# Fitting a nanobody to a TetR family regulator

The surface this nanobody covers on its target, a TetR family transcriptional regulator, is mostly helical, with leucines and alanines set among charged side chains. All structures and changes in binding described here come from computation, not experiment.

Target sequence: MTRDAGRPLRADAQRNRDKILAAAVRVFTEEGLDAHFERIAREAGVGTGTLYRNFPTREALIEAAYRNEVARLCDAVPGLLAAMSPPEALRAWTRRFIDYATAKLGMADALRAVVSAGTNPYADSHKMIQAALSSLMDANTAAGTIRSDISPTDMFAALAGIALTSAKPEQREQAERLLDLTLDGLKAAPSRLPGN

Starting nanobody: QVQLVESGGGLVQPGGSLRLSCVDSRSLVEFLTTNWYRQAPGKERELVAALNVFDRTLYADSVKGRFTISRDNAKNTVYLQMRDLKPEDTAVYYCNLKNLLMEEDSPWGQGTQVTVSS

In silico complex, binder last:
């Protein structure tokens, strides 16, 4: 059965919204601004009318899809830390960061259309992602599993650099090797200055 | 003190061609989203063409089929090839290089003037 009897209609509407947004990210990443709403509806398993009722404009859908990707990346942190050790959670999160970054890079032209329409789709996204990364690094520092002298800002820059230089699908194994190199570097004993 | 440099503008007759170039010595264009903008007197700056890091292009409707954006990683240079130029293409053209993940843009350069006159 695809649905429990008595389940709230709001829950079904939210599942449709989530399916639409996930499909939108894939299609905008592949087709850019030329993305066809009919393909998004088909991949989400919803009717075109349902899509337009939830997202009346292309720009609204693009913005919502991007904001959802940011939220999914940031909201993953508590579940990862509950399910595994701090270093395993950080490692898993860096893979999700690559997925996020690839989607953002692929949606560049679509996101530009949102900015042209007068909306800032990037509002607070950098702060949210920095906070998520900081939370993971704090958990690792508290567990003694990473060095304490690397800032979340520097770690973010390292992750972004890896994602940018290894963004193509055929480079995924390279990206993961570079992520693991970076994580191994976090395990090295830090240089400690007197009086610290 | 170091800034992005646009070049290749000039005066041409309608139907003519120009190739604009963009260089920033502090950046590798291979890893940047590239945008060409233009600004005509009394108008707002508008996007003309874009090239993402996956080599997907975007063009304003007014220039589709006439302009081509490209990048040469060996020369670390971005180009805007303009063909079949029209008087309405007259503007100062600006290049913008963006690290989309760090949300960092190059500072605006001086631009390069393109003038199409009959």
């Amino acid at each position: 059965m695809t649905r429990d009897a008595g389940r709230p209609l709001r829950a079904d509407a939210q599942r449709n919204r989530d399916k639409i947004l996930a499909a939108a990210v894939r299609v905008f990443t592949e087709e850019g601004l030329d993305a066809h709403f009919e393909r998004i509806a088909r991949e989400a398993g919803v009717g075109t009318g349902t899509l337009y009722r939830n997202f009346p404009t292309r720009e609204a859908l693009i913005e919502a899809a991007y904001r959802n990707e940011v939220a999914r990346l940031c909201d993953a942190v508590p579940g990862l830390l509950a399910a595994m050790s701090p270093p395993e959670a950080l490692r898993a999160w860096t893979r999700r960061f690559i997925d996020y970054a690839t989607a953002k890079l692929g949606m560049a032209d679509a996101l530009r259309a949102v900015v042209s329409a007068g909306t800032n789709p990037y509002a607070d996204s950098h702060k949210m992602i920095q906070a998520a990364l900081s939370s993971l690094m704090d958990a690792n520092t508290a567990a003694g599993t990473i060095r304490s002298d690397i800032s979340p800002t520097d770690m973010f820059a390292a992750l972004a650099g890896i994602a940018l230089t290894s963004a193509k699908p055929e480079q995924r194994e390279q990206a993961e090797r570079l992520l693991d190199l970076t994580l191994d570097g976090l395990k090295a004993a830090p240089s400690r200055l007197p009086g610290n | 003190q170091v800034q992005l440099v646009e070049s290749g503008g000039g005066l041409v007759q309608p139907g003519g061609s120009l190739r604009l170039s963009c260089v920033d010595s502090r950046s590798l264009v291979e890893f940047l989203t590239t945008n060409w903008y233009r600004q005509a007197p009394g108008k707002e700056r508008e996007l003309v063409a874009a090239l993402n890091v996956f080599d997907r292009t975007l063009y304003a409707d007014s220039v589709k089929g006439r302009f081509t954006i490209s990048r040469d990683n060996a020369k670390n240079t971005v180009y805007l090839q303009m063909r079949d130029l029209k008087p309405e293409d007259t503007a100062v053209y600006y290049c913008n290089l963006k690290n989309l993940l760090m949300e960092e843009d190059s500072p605006w350069g001086q631009g390069t003037q393109v003038t199409v006159s009959s």

Numbering runs sequentially along each chain, without an antibody scheme. Substitutions are always in the nanobody, whose binding loops are CDR1, CDR2 and CDR3. Each variant is built on, and compared with, the best design so far.

## Contacts across the three loops

Does N52T, in CDR2, leave binding unchanged?

Result: No, predicted binding goes up. N52 only grazes the target, whereas threonine rests against target A108 and D109, and nearby binder L58 trades target L33 and D109 for R112. The compact, branched side chain probably seats the loop better. N52T is kept.

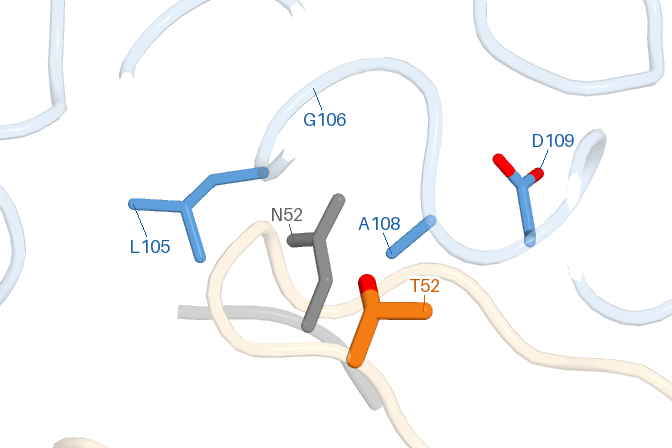
N52T, with the old side chain gray, the new one orange, and target L105, G106, A108 and D109 blue. Dashes in these pictures mark polar contacts in a single prediction; the text counts only contacts that most of the models share.

Is binding diminished in the F54L/L101T variant, which alters CDR2 and CDR3?

Result: Yes, predicted binding is greatly diminished, and no reliable bound arrangement emerges. Binder L101 normally nestles among target residues including L105, A160 and L164. A smaller, polar threonine may suit that greasy patch poorly, though F54L could also contribute.

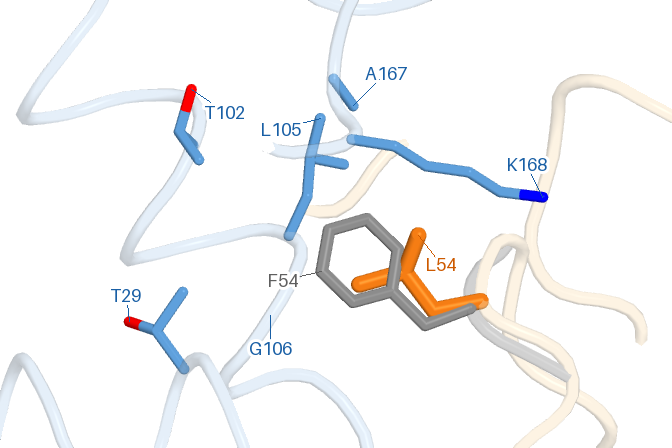
F54L overlaid on the earlier design's pose, near target L105, G106, A167 and K168.

Is it true that F31I/E103I, in CDR1 and CDR3, would leave binding unaffected?

Result: No, binding is predicted to drop sharply. Beforehand, F31 touches target T165, while E103 forms a salt bridge with target K104 and a hydrogen bond with S125. Isoleucine can make neither polar interaction, a plausible cost, but this double variant cannot be placed with confidence.

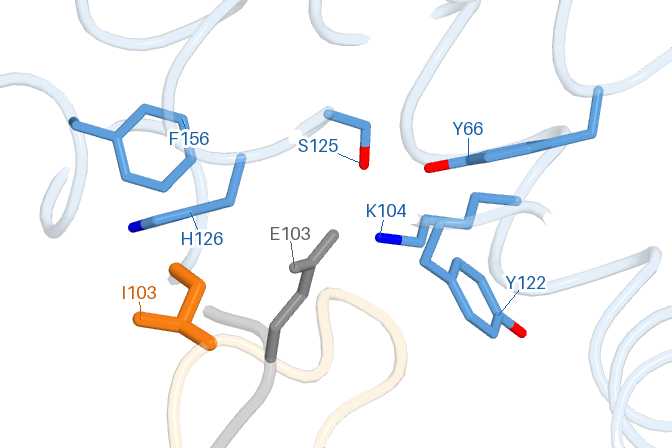
E103I overlaid on the earlier design's pose, near target K104, S125 and H126.

Could N35Y/N99G, in CDR1 and CDR3, cost the binder some of its grip?

Result: Yes, the modelled grip loosens severely, leaving the new contacts uncertain. N35 hydrogen-bonds to target R112, where tyrosine may be too bulky. N99 hardly reaches target L164, but glycine could make its loop floppier.

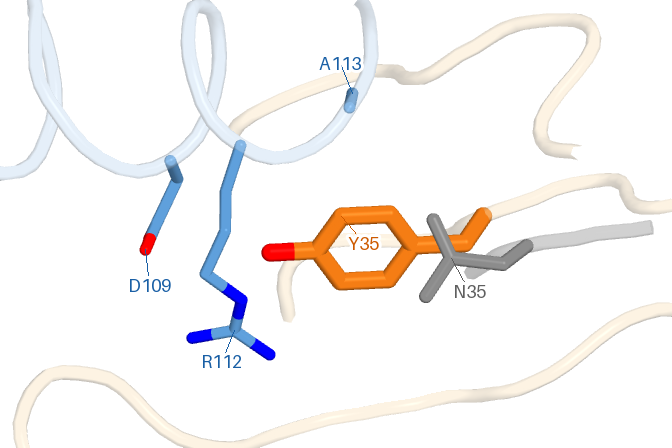
N35Y beside target D109, R112 and A113.

## CDR2 and its neighbours

How does binding fare with F54L/L58F, both in CDR2?

Result: Predicted binding improves. Leucine at 54 keeps target A167 and K168 while giving up L105 and G106. Phenylalanine at 58 extends from target R112 to A113, perhaps because a flat ring covers more of the helix. Neither substitution can claim the gain alone, and both are kept. The earlier F54L/L101T loss now looks more likely to stem from L101T.

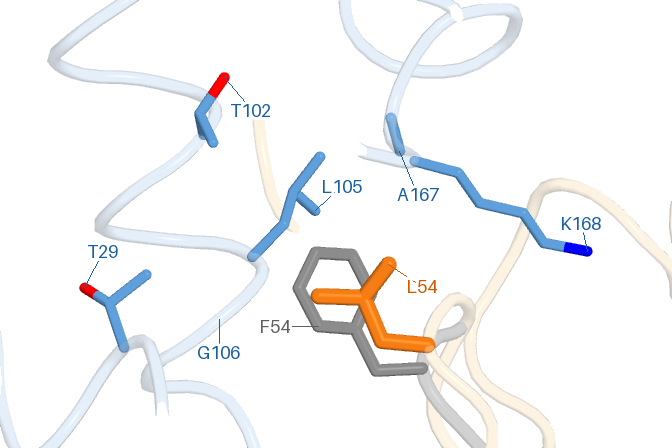
F54L among target L105, G106, A167 and K168.

Does R56F/T57V, in CDR2, leave binding unchanged?

Result: No, computed binding goes down steeply, with no dependable pose. R56 hydrogen-bonds to the target backbone at T29, E30 and G106, which phenylalanine's ring cannot do. That seems the likelier cause, since T57 only brushes target D109.

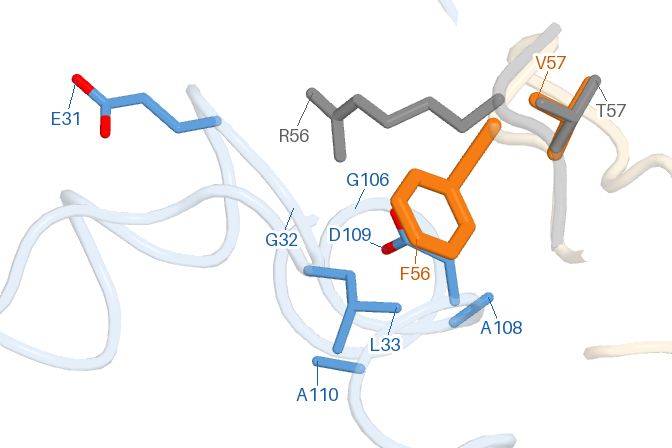
R56F/T57V overlaid on the earlier design's pose, near target E31, G32, G106 and D109.

Is binding diminished in the CDR2 variant L54V/R56T?

Result: Yes, it is predicted to be far weaker, and the binder's placement is unresolved. Threonine is probably too short to reach the backbone sites that R56 bridges, and valine may also lose L54's contact with target A167 and K168.

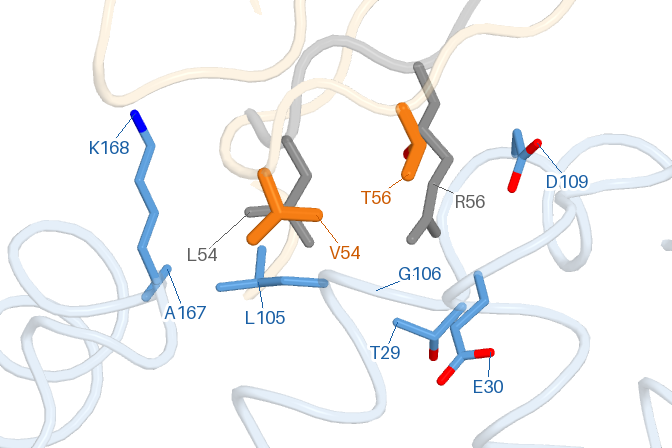
L54V/R56T near target T29, E30, G106, A167 and K168.

Is it true that T52I, in CDR2, would leave binding unaffected?

Result: No, predicted binding falls a long way. Isoleucine still meets target A108 and D109, but binder R56 loses its hydrogen bond to target E30, and binder L100 leaves target A108. The extra bulk may push neighbouring contacts out of place.

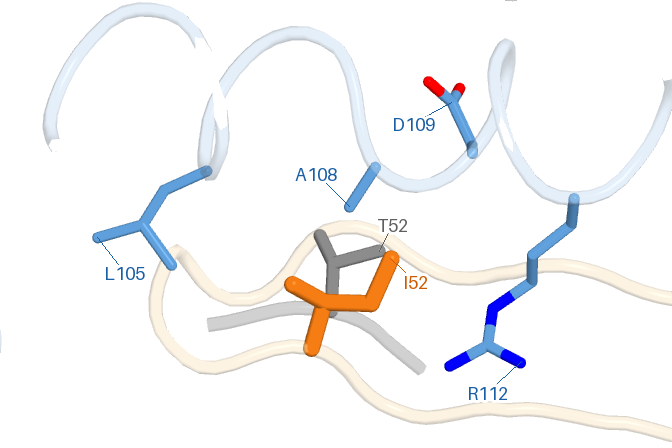
T52I against target L105, A108, D109 and R112.

Could T52V/L54R, also in CDR2, cost the binder some grip?

Result: No, the modelled grip stays about as before. Valine, close to threonine in size, keeps target A108 and D109, suggesting that size matters more than the hydroxyl. Arginine at 54 exchanges contact with target A167 and K168 for a hydrogen bond to the T29 backbone. Neither substitution is kept.

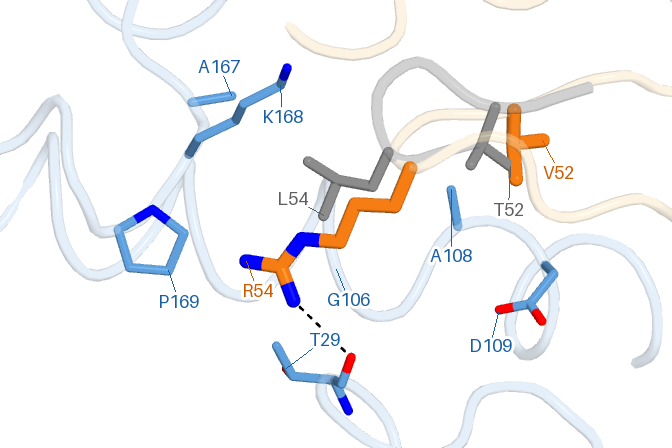
T52V/L54R with target T29, A108, D109, A167 and K168.

What happens to binding with F31M/V53Y, in CDR1 and CDR2?

Result: Predicted binding is impaired. Methionine adds target L164 to the T165 contact, and tyrosine presses on target L105 and A167, which valine only skims. Binder L54 loses target A167, possibly through crowding, but the contacts do not clearly explain the decline.

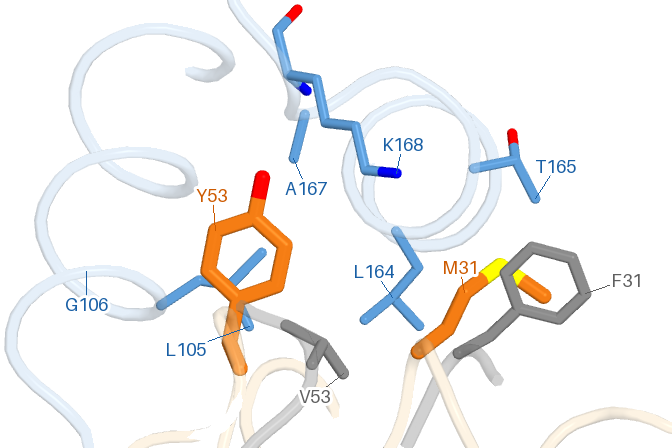
F31M/V53Y near target L105, L164, T165 and A167.

## CDR1 and CDR3

Does T34S/K98E, in CDR1 and CDR3, leave binding unchanged?

Result: No, computed binding goes up. K98 puts a positive charge at the fringe of target R112, itself positive, whereas glutamate forms a salt bridge with it. Position 34 has no stable target contact either way, so the charge reversal is the likelier cause, though it is not tested alone. Both substitutions are kept.

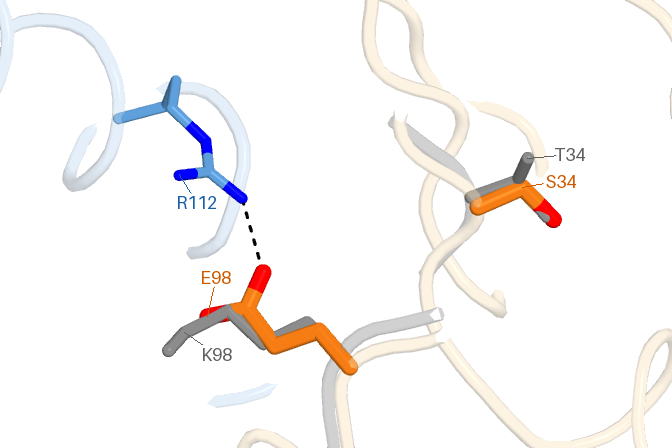
T34S/K98E with target R112.

Is binding diminished in the F31Y/L100I variant, in the same two loops?

Result: No, predicted binding is essentially undiminished. Tyrosine meets target T165 as phenylalanine does. Isoleucine at 100 loses target L105 and Y122 but retains A108 and K104, including a main-chain hydrogen bond to the latter, which may explain the tolerance. The best design so far stands.

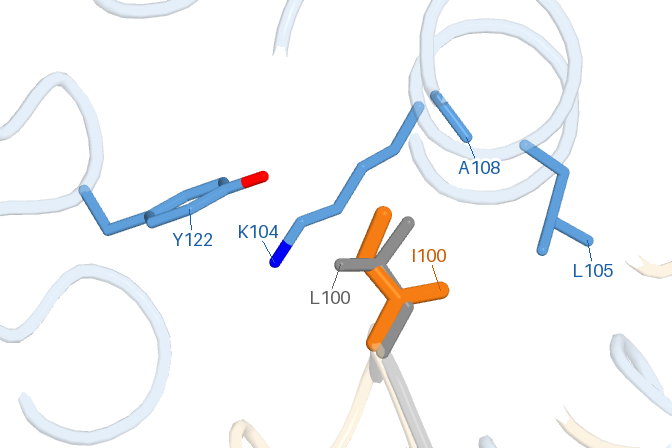
L100I beside target K104, L105, A108 and Y122.

Is it true that F31Y/E104T, again in CDR1 and CDR3, would leave binding unaffected?

Result: Yes, it is predicted to be about the same. Either ring at 31 lies against target T165, and binder position 104 makes no lasting contact as glutamate or threonine. This pair is not carried forward.

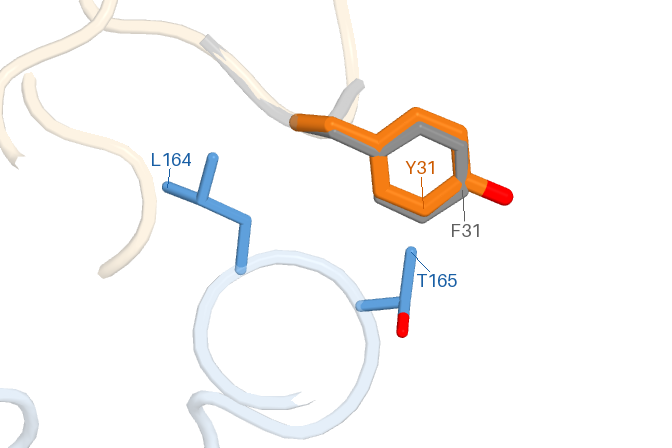
F31Y next to target L164 and T165.

## Charged contacts and the hydrophobic patch

Could R56K/F58R, in CDR2, cost the binder some grip?

Result: Yes, the modelled grip loosens. Lysine keeps the hydrogen bond to target T29 but not those to E30 and G106, suggesting that charge alone cannot replace arginine's broad, forked tip. Position 58 leaves target R112, A113 and S116 for L33, perhaps repelled by R112, and binder T52 loses its packing. A new salt bridge from binder D55 to target K168 does not make up the difference.

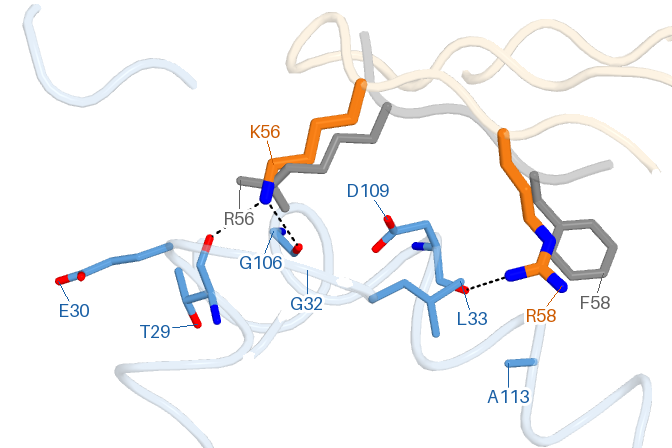
R56K/F58R near target T29, E30, L33, G106 and A113.

How does binding respond to L101Y/E103R, in CDR3?

Result: Predicted binding is impaired. Tyrosine stays in the hydrophobic patch, gaining a hydrogen bond to the target A101 backbone but losing L105. Arginine at 103 gives up the salt bridge to target K104 and brings a like charge into the area. Either change could be responsible.

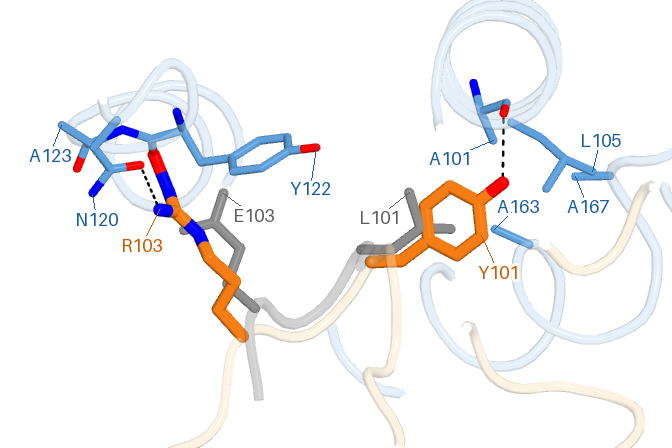
L101Y/E103R among target A101, L105, Y122 and A163.

Does F31G/L101I, in CDR1 and CDR3, leave binding unchanged?

Result: No, computed binding goes down. Isoleucine keeps leucine's contacts and adds target F97, while glycine loses target T165 and scarcely reaches L164. The missing ring is the more obvious suspect, although isoleucine's different branching may also matter.

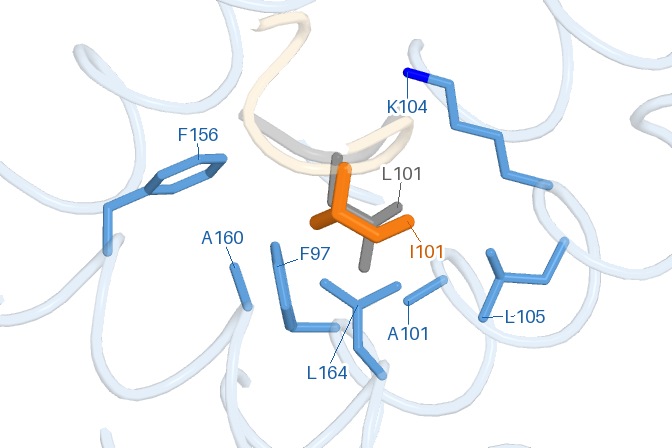
L101I surrounded by target F97, A101, K104, L105, A160 and L164.

## The whole interface

The best design overall carries T34S/N52T/F54L/L58F/K98E. It is predicted to bind far better than the starting nanobody, with moderate confidence in the modelled interface.

Final sequence: QVQLVESGGGLVQPGGSLRLSCVDSRSLVEFLTSNWYRQAPGKERELVAALTVLDRTFYADSVKGRFTISRDNAKNTVYLQMRDLKPEDTAVYYCNLENLLMEEDSPWGQGTQVTVSS

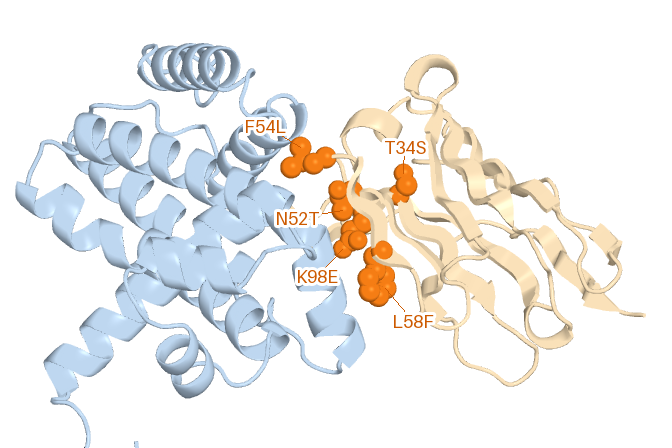
The final complex, with the target pale blue, the binder pale orange and side chains that differ from the start as orange spheres.

In CDR2, the predictions favor arginine at 56 to bridge the target backbone at T29, E30 and G106, and a compact residue such as threonine at 52. Around target R112, they favor a hydrogen-bonding asparagine at binder position 35, an aromatic ring at 58 and glutamate at 98.

In CDR3, they favor aliphatic side chains at 100 and 101, the latter facing target L105, A160 and L164, and glutamate at 103 to pair with target K104. Binder M102 covers target F156, A157 and A160 but is never varied. In CDR1, either phenylalanine or tyrosine serves at 31.

The clearest thing to avoid is extra bulk at 52. Paired substitutions also argue, less directly, against replacing R56, making 101 small and polar, removing the ring at 31, or placing positive charge opposite target R112 or K104.